User: How does this antibody Fv sit on its target, a YlxR domain-containing protein from unclassified Candidatus Epulonipiscium?

Target: MKDKQELIRVVRSNMGTVSIDFTGKSPGRGAYICNNLDCLQRAIKTRGLERSFKTAVPKCIYEELLRQGSV

Starting design: VH: EVKLDETGGGLVQPGRPMKLSCVASGFKFEKTSMNWVRQSPEKGLEWVAQILAELLDSETYYSDSVKGRFTISRDDSKSSVYLQMNNLRVEDMGIYYCTGEFGSKDYWGQGTSVTVSS VL: DVVMTQTPLSLPVSLGDQASISCRSSQSLDQLLARYYPRWYLQKPGQSPKVLIYKVSNRASGVPDRFSGSGSGTDFTLKISRVEAEDLGVYFCSQYYNQRETFGGGTKLEIK

Predicted structure:
Amino acid sequence: MKDKQELIRVVRSNMGTVSIDFTGKSPGRGAYICNNLDCLQRAIKTRGLERSFKTAVPKCIYEELLRQGSV
Amino acid sequence: EVKLDETGGGLVQPGRPMKLSCVASGFKFEKTSMNWVRQSPEKGLEWVAQILAELLDSETYYSDSVKGRFTISRDDSKSSVYLQMNNLRVEDMGIYYCTGEFGSKDYWGQGTSVTVSS
Amino acid sequence: DVVMTQTPLSLPVSLGDQASISCRSSQSLDQLLARYYPRWYLQKPGQSPKVLIYKVSNRASGVPDRFSGSGSGTDFTLKISRVEAEDLGVYFCSQYYNQRETFGGGTKLEIK
Repeated sequence: MKDKQELIRVVRSNMGTVSIDFTGKSPGRGAYICNNLDCLQRAIKTRGLERSFKTAVPKCIYEELLRQGSV
Repeated sequence: EVKLDETGGGLVQPGRPMKLSCVASGFKFEKTSMNWVRQSPEKGLEWVAQILAELLDSETYYSDSVKGRFTISRDDSKSSVYLQMNNLRVEDMGIYYCTGEFGSKDYWGQGTSVTVSS
Repeated sequence: DVVMTQTPLSLPVSLGDQASISCRSSQSLDQLLARYYPRWYLQKPGQSPKVLIYKVSNRASGVPDRFSGSGSGTDFTLKISRVEAEDLGVYFCSQYYNQRETFGGGTKLEIK
């Protein structure tokens, strides 16, 4: 049984924009979030990405993570 | 097993209102962001409005062509999404699809037809 | 808004032919969330669109491996290696950037 394909890298660029990094190599400060609803709910409720990046994270980032996190 | 069932379309005169409904089943509706997309011969497929899941505060977004005239809403207890369309114009006519996205899955209904004519 | 320009508008084929459909965006999709969204849909007569390809190159569940997607930047391509009768219909690409989804104008794949 494969272990989780569950970590998605989110990156804050040097210009301060936040995006999902599907390559793992996009430049900028990275944070990792697991690829399931419970993890995403926790990240939203705790503002974990906002704290890690020290910037507002648009809700469209979280909406896109929800799209990517279910197979 | 997934179903999205749009209703409420029909013939309407320009300037009048119409409300579309979409009832969903077969997936976790309350965790899914929902959209309306319309299709016409002149403009093809055109996204109209989106409402995010409750986890994202049910935020709403509108295309510029309908902003201020259309209102998207949802009732998770009825697994339903709605589109209130006010001050309809001829360019609003088309087939309106209710769509939902959860993970990589993209759900579309069969569509309901809106005809705007005198 | 990002305009998706789809070519050709009509693509007549014989069964078994290869087919290639192109979408070009009015601005690069390499930035932010846009780079991994592009999708391809097939709409068969009398039906709503159904997703074939998502995230540029990933086949949706149940989609045969004769369908493939590729691209980056402004240029995206759907290829069908051997067209079958069930593949006929209208194909649409789409992109999503900054909370705005836009669609290509469609390509009708038909027998000729």

Reply: All structures and binding effects here are computed, not measured. Numbering is sequential along each chain, and binder residues are marked heavy or light.

The Fv lies mainly against target helices. In CDR-H2, heavy L55 and L56 cover a patch around target I44 and L66, while heavy D57 and E59 form salt bridges with target K59. In CDR-H3, heavy E101 pairs with target R67. The light chain reaches target S19, F22, C60 and Q68. This design is the first reference, the best so far against which a variant is judged.

User: How would heavy Q50L/F102Y change engagement with the target?

Reply: Predicted engagement is about unchanged, so the reference stays. In CDR-H2, leucine at heavy 50 only grazes target E63 and R67, as glutamine does. In CDR-H3, the ring at heavy 102 gains a hydroxyl, leaves target S70 and brushes V71. Neither new side chain finds a firm partner.

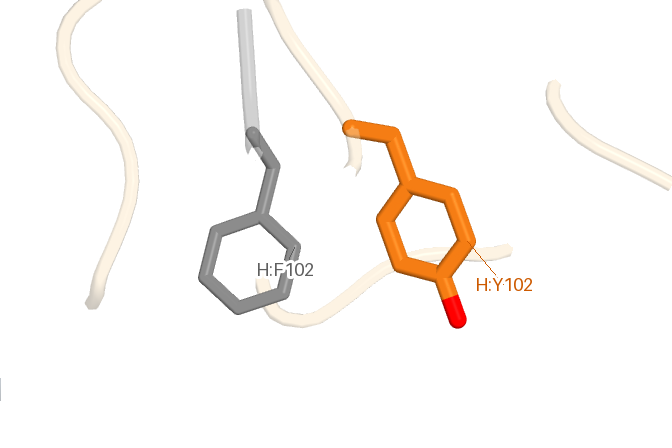
Heavy F102Y, with the old binder laid onto the new pose; close-ups show old side chains in gray, new ones in orange and any nearby target residues in blue. Throughout, dashed lines are the polar contacts of just the one model drawn; a bond that most other predictions lack is treated as absent in the text.

User: Would heavy S104A/light Y37R bind less well than the reference?

Reply: No, it is predicted to bind about as well, and it is not kept. The pose shifts, heavy 104 in CDR-H3 loses its backbone hydrogen bond to target R67, and light 37 in CDR-L1 loses faint contact with target E64 and R67. The contacts do not show what offsets these losses.

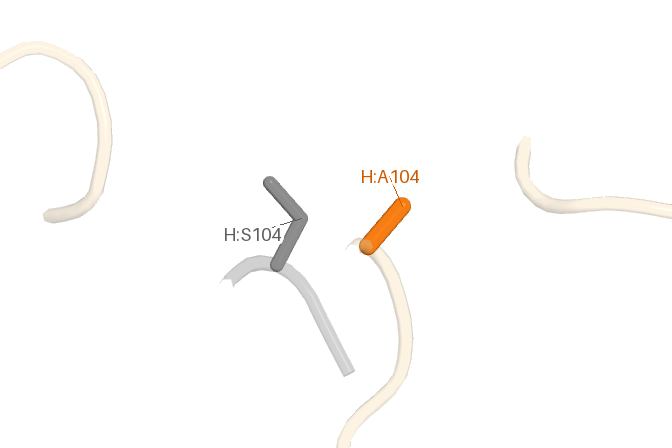
Heavy S104A, with the old binder laid onto the new pose.

User: Rank heavy Q50S/light Y36V against the reference: which binds more strongly?

Reply: Neither; they look equivalent in the prediction, and the reference stands. Both smaller side chains fall out of contact: heavy 50 no longer skims target E63 and R67, and light 36 in CDR-L1 no longer rests against target F22. That aromatic pairing appears dispensable.

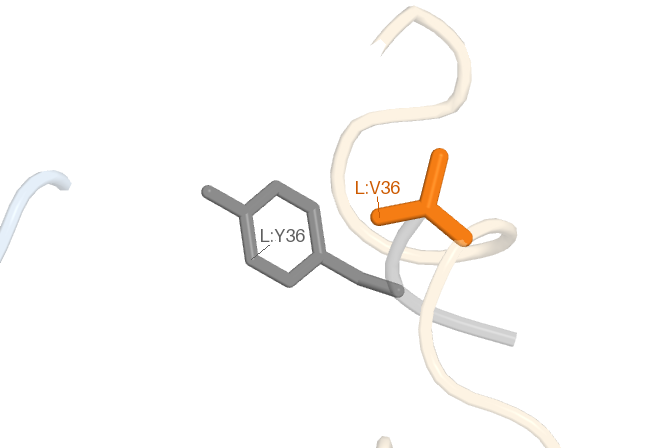
Light Y36V, with the old binder overlaid on the new pose.

User: What would heavy G103S/light Q99E do to engagement?

Reply: It weakens predicted engagement and is dropped. In the reference, heavy G103 in CDR-H3 makes a backbone hydrogen bond with target L66, and light Q99 in CDR-L3 lies against target C60. The variant cannot be placed reliably. A new negative charge near target E63 may be unfavorable, but the two changes cannot be separated.

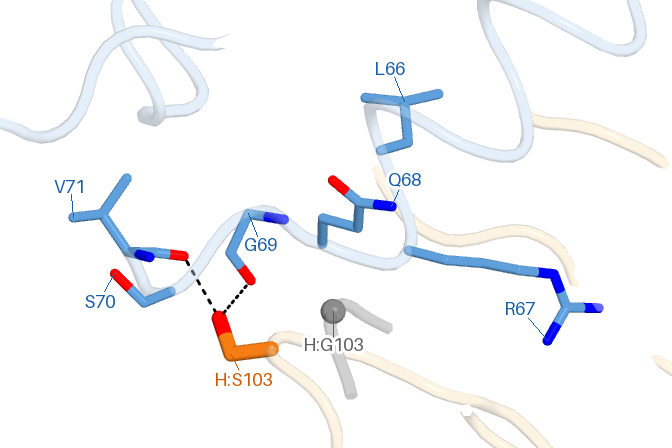
Heavy G103S with target L66 through V71.

User: Would heavy Q50E/light Y96Q bind less well than the reference?

Reply: Yes, less well by prediction, so the reference stays. Heavy Q50 and light Y96, in CDR-L3, both sit at the edge of target E63 and R67, and the variant's pose is uncertain. Since leucine and serine are tolerated at heavy 50, losing glutamine is an unlikely cause. An acid near target E63, or loss of the light-chain ring, is more plausible.

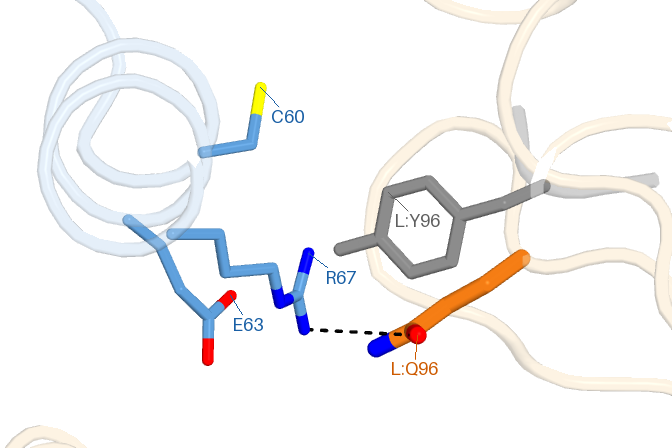
Light Y96Q with target C60, E63 and R67.

User: Which binds more strongly, light R39S/Y96F or the reference?

Reply: Neither; computed binding is similar, and the changes are not carried forward. Serine at light 39, in CDR-L1, removes a positive charge close to target R67, and phenylalanine at light 96 settles more firmly against that arginine. Both look helpful chemically, yet bring no net gain. The tyrosine hydroxyl seems unnecessary in this setting.

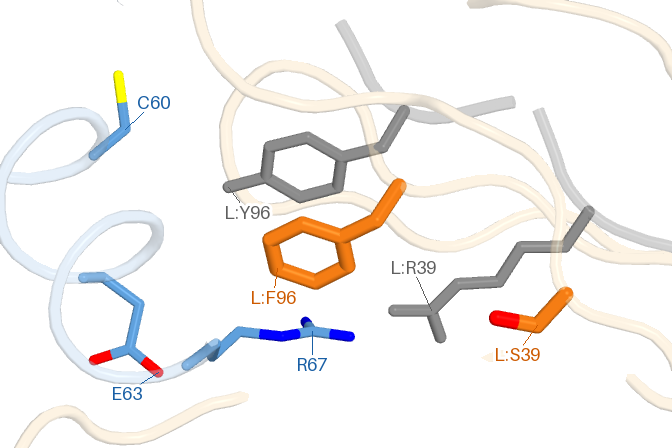
Light R39S/Y96F with target C60, E63 and R67.

User: How would light L33Y alter engagement?

Reply: It leaves modelled engagement about the same, and the reference holds. This CDR-L1 leucine touches target S19, whereas the larger tyrosine lies against target I20, I61 and E64. Reaching more of the surface does not by itself improve a design.

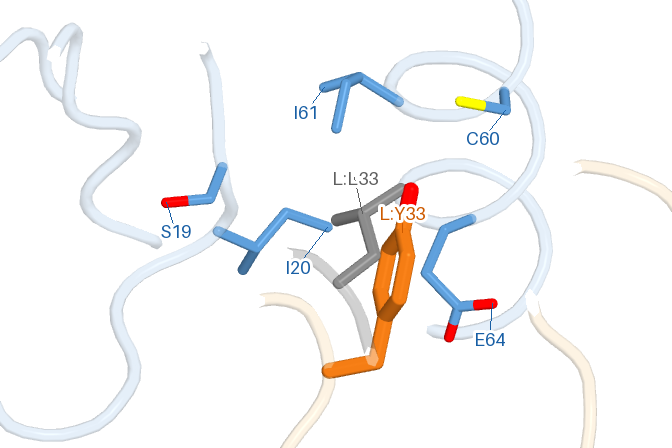
Light L33Y with target S19, I20, C60, I61 and E64.

User: Would heavy E101M/S104G bind less well than the reference?

Reply: No, it is expected to bind about as well, and it is not adopted. Methionine at heavy 101 gives up the salt bridge but still lies along target R67, and glycine at heavy 104 keeps the backbone hydrogen bond to it. Packing against this arginine may matter as much as pairing with its charge, though a new hydrogen bond from heavy K31 to target Q41 could be compensating.

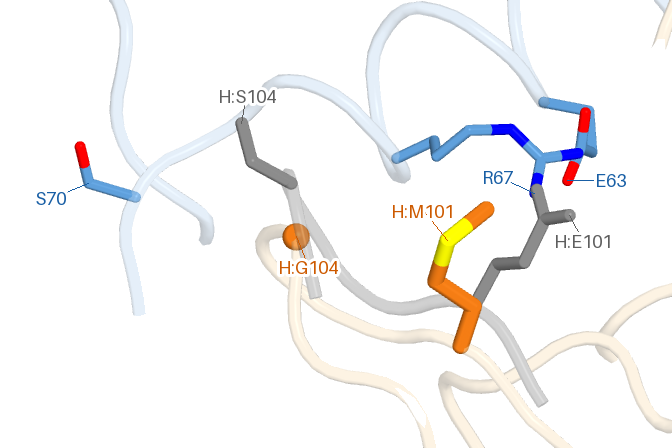
Heavy E101M/S104G with target E63, R67 and S70.

User: Rank light R35M against the reference.

Reply: They look equivalent in predicted binding, so arginine stays. Neither side chain holds a lasting contact with the target from this CDR-L1 position, which probably explains why removing the charge matters little.

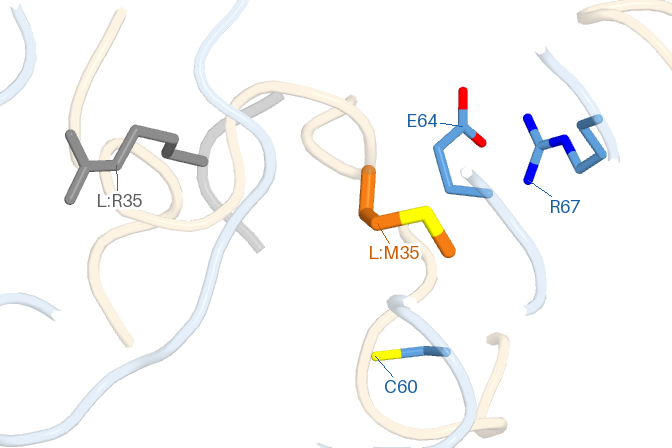
Light R35M with target C60, E64 and R67, the old binder laid onto the new pose.

User: How would heavy S33L/D57S change engagement?

Reply: It weakens computed engagement and is discarded. In the reference, heavy S33 in CDR-H1 fits against target E63, and heavy D57 pairs with target K59. No dependable pose emerges for the variant. Leucine may crowd the glutamate, and serine cannot form the salt bridge; either could be responsible.

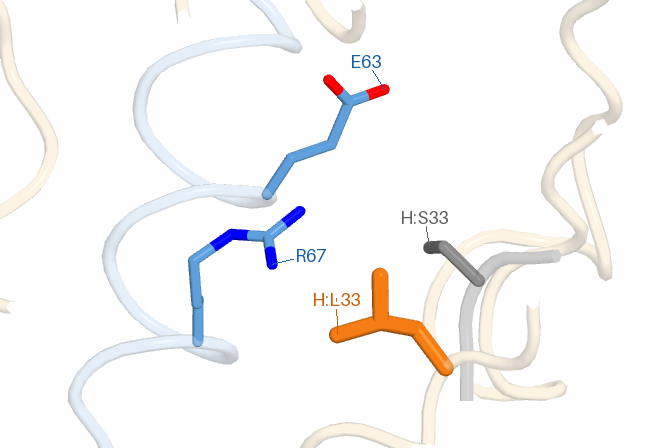
Heavy S33L with target E63 and R67.

User: Would heavy K31Y bind less well than the reference?

Reply: No, it is predicted to bind better, and it becomes the reference. The CDR-H1 lysine rests on target L37. Tyrosine keeps that contact while also lying against target Q41 and hydrogen bonding to it. A rigid ring with a polar tip seems suited to this helical surface, where a hydrophobic residue adjoins an amide. Elsewhere, heavy D57 fits more closely against target K59.

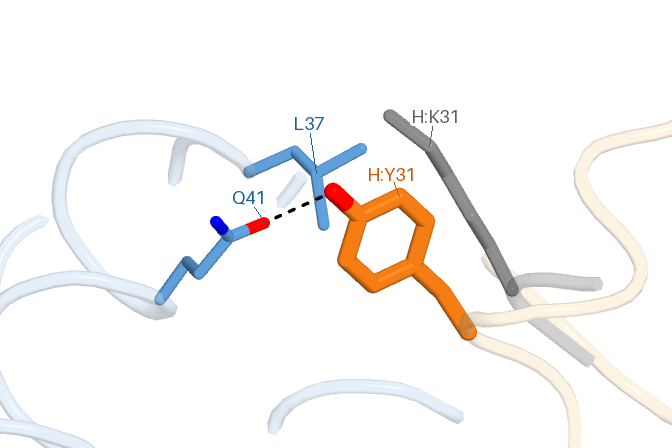
Heavy K31Y with target L37 and Q41.

User: Which binds more strongly, heavy E59W/G103E or this new reference?

Reply: The reference does, by prediction, and is retained. Its heavy E59 lies against target K59 in a salt bridge, while heavy G103 skims target L66 through G69. The variant has no reliable placement. Tryptophan removes the charge pairing, and glutamate may fit poorly at the helix end, but neither change is isolated.

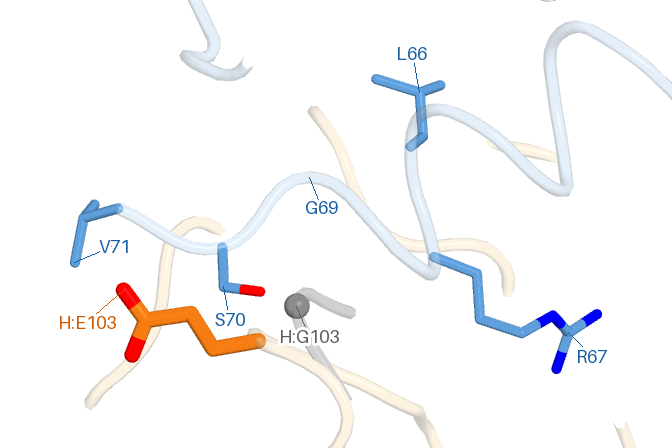
Heavy G103E with target L66, R67, G69, S70 and V71.

User: What would heavy A53P/L55V do to engagement?

Reply: It strengthens predicted engagement, and both changes join heavy K31Y in the reference. At heavy 53, alanine has no stable contact, while proline just reaches target L66. At heavy 55, valine keeps target Q41 and I44 and trades K45 for L66.

The pose shifts: light L33 meets target C60 and light Q99 hydrogen bonds to its backbone, while heavy S33 and L56 ease off target E63. Proline may stiffen CDR-H2 and the shorter valine may let it seat differently, but the gain belongs to the pair.

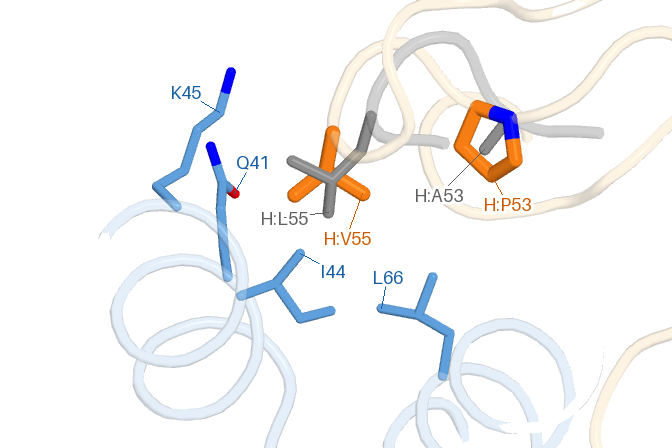
Heavy A53P/L55V with target Q41, I44, K45 and L66.

User: Would heavy G103Q/light Q99F bind less well than that reference?

Reply: No, it is expected to bind better, and it becomes the reference. Heavy 103 goes from glancing contact with target R67 and S70 to a backbone hydrogen bond with R67. Light 99 exchanges hydrogen bonds to target C60 and E63 for a ring lying across K59, C60 and E63. Heavy Q50 switches its hydrogen bond from target E63 to R67, heavy Y31 gains one to target D38, and heavy K28 reaches target V71, while heavy V55 leaves target L66.

Phenylalanine plausibly suits the cysteine and the carbon stems of its charged neighbors, though neither change can take sole credit. Heavy 103 evidently has room for a side chain here, so losing glycine is not a sufficient explanation for the serine and glutamate variants.

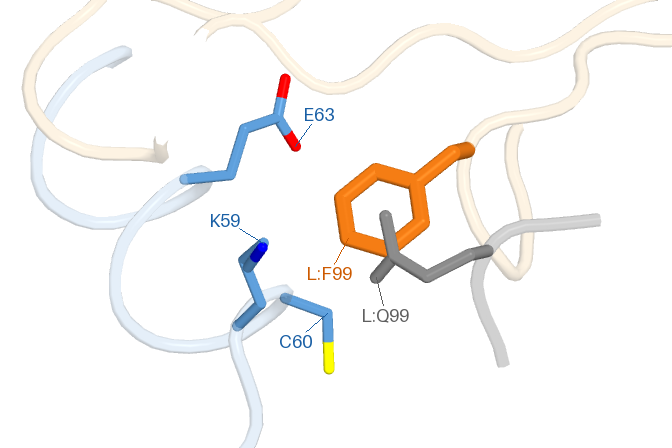
Light Q99F with target K59, C60 and E63.

User: Rank heavy V55I against the reference: which binds more strongly?

Reply: The reference is predicted to bind more strongly, so valine stays. Isoleucine keeps target Q41 and I44 but touches L66 instead of K45. That swap alone does not explain the loss. The site may prefer a compact side chain, which would also fit the earlier replacement of leucine.

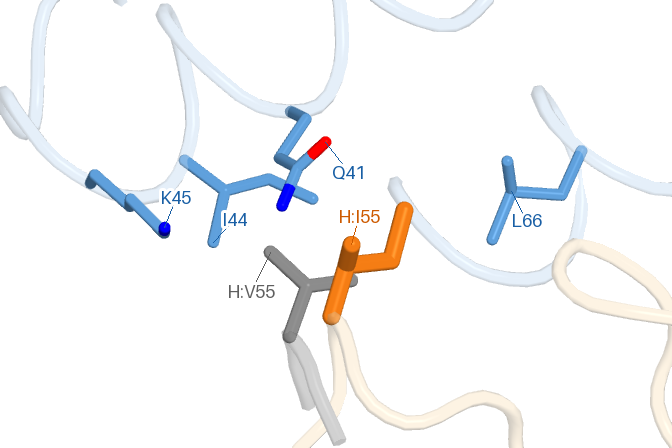
Heavy V55I with target Q41, I44, K45 and L66.

User: Which design is best overall?

Reply: The one carrying heavy K31Y/A53P/L55V/G103Q and light Q99F. It is predicted to bind far better than the start, with moderate confidence in its interface.

Final design: VH: EVKLDETGGGLVQPGRPMKLSCVASGFKFEYTSMNWVRQSPEKGLEWVAQILPEVLDSETYYSDSVKGRFTISRDDSKSSVYLQMNNLRVEDMGIYYCTGEFQSKDYWGQGTSVTVSS VL: DVVMTQTPLSLPVSLGDQASISCRSSQSLDQLLARYYPRWYLQKPGQSPKVLIYKVSNRASGVPDRFSGSGSGTDFTLKISRVEAEDLGVYFCSQYYNFRETFGGGTKLEIK

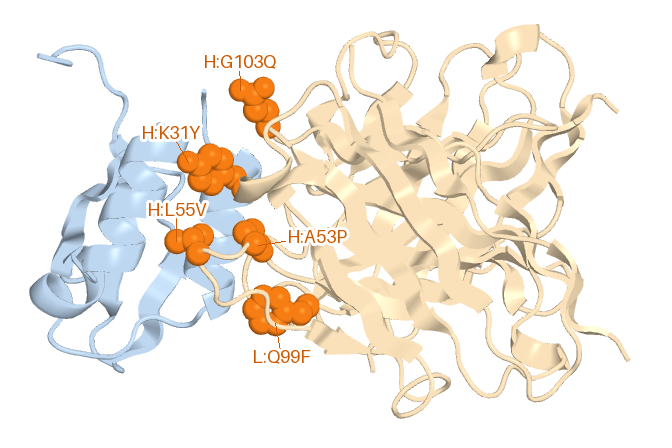
The final complex, with the target pale blue, the binder pale orange and side chains that differ from the start as orange spheres.

User: What does this target want from a binder?

Reply: Along target L37 to K45, the predictions favor tyrosine at heavy 31, for packing and hydrogen bonding, and compact valine at heavy 55 together with proline at heavy 53. Along target K59 to R67, they favor phenylalanine at light 99 together with glutamine at heavy 103. The best design also retains leucines at heavy 52 and 56 against this helix, acids at heavy 57 and 59 for target K59, and a small serine at heavy 33 beside target E63. Target R67 is held by heavy Q50 and E101, the CDR-H3 backbone and an aromatic residue at light 96.

The predictions argue against isoleucine at heavy 55. From paired changes only, they also caution against new acids at heavy 50, heavy 103 or light 99, bulk at heavy 33, losing the ring at light 96, and removing either acid that pairs with target K59. The CDR-L1 changes tried bring no predicted gain.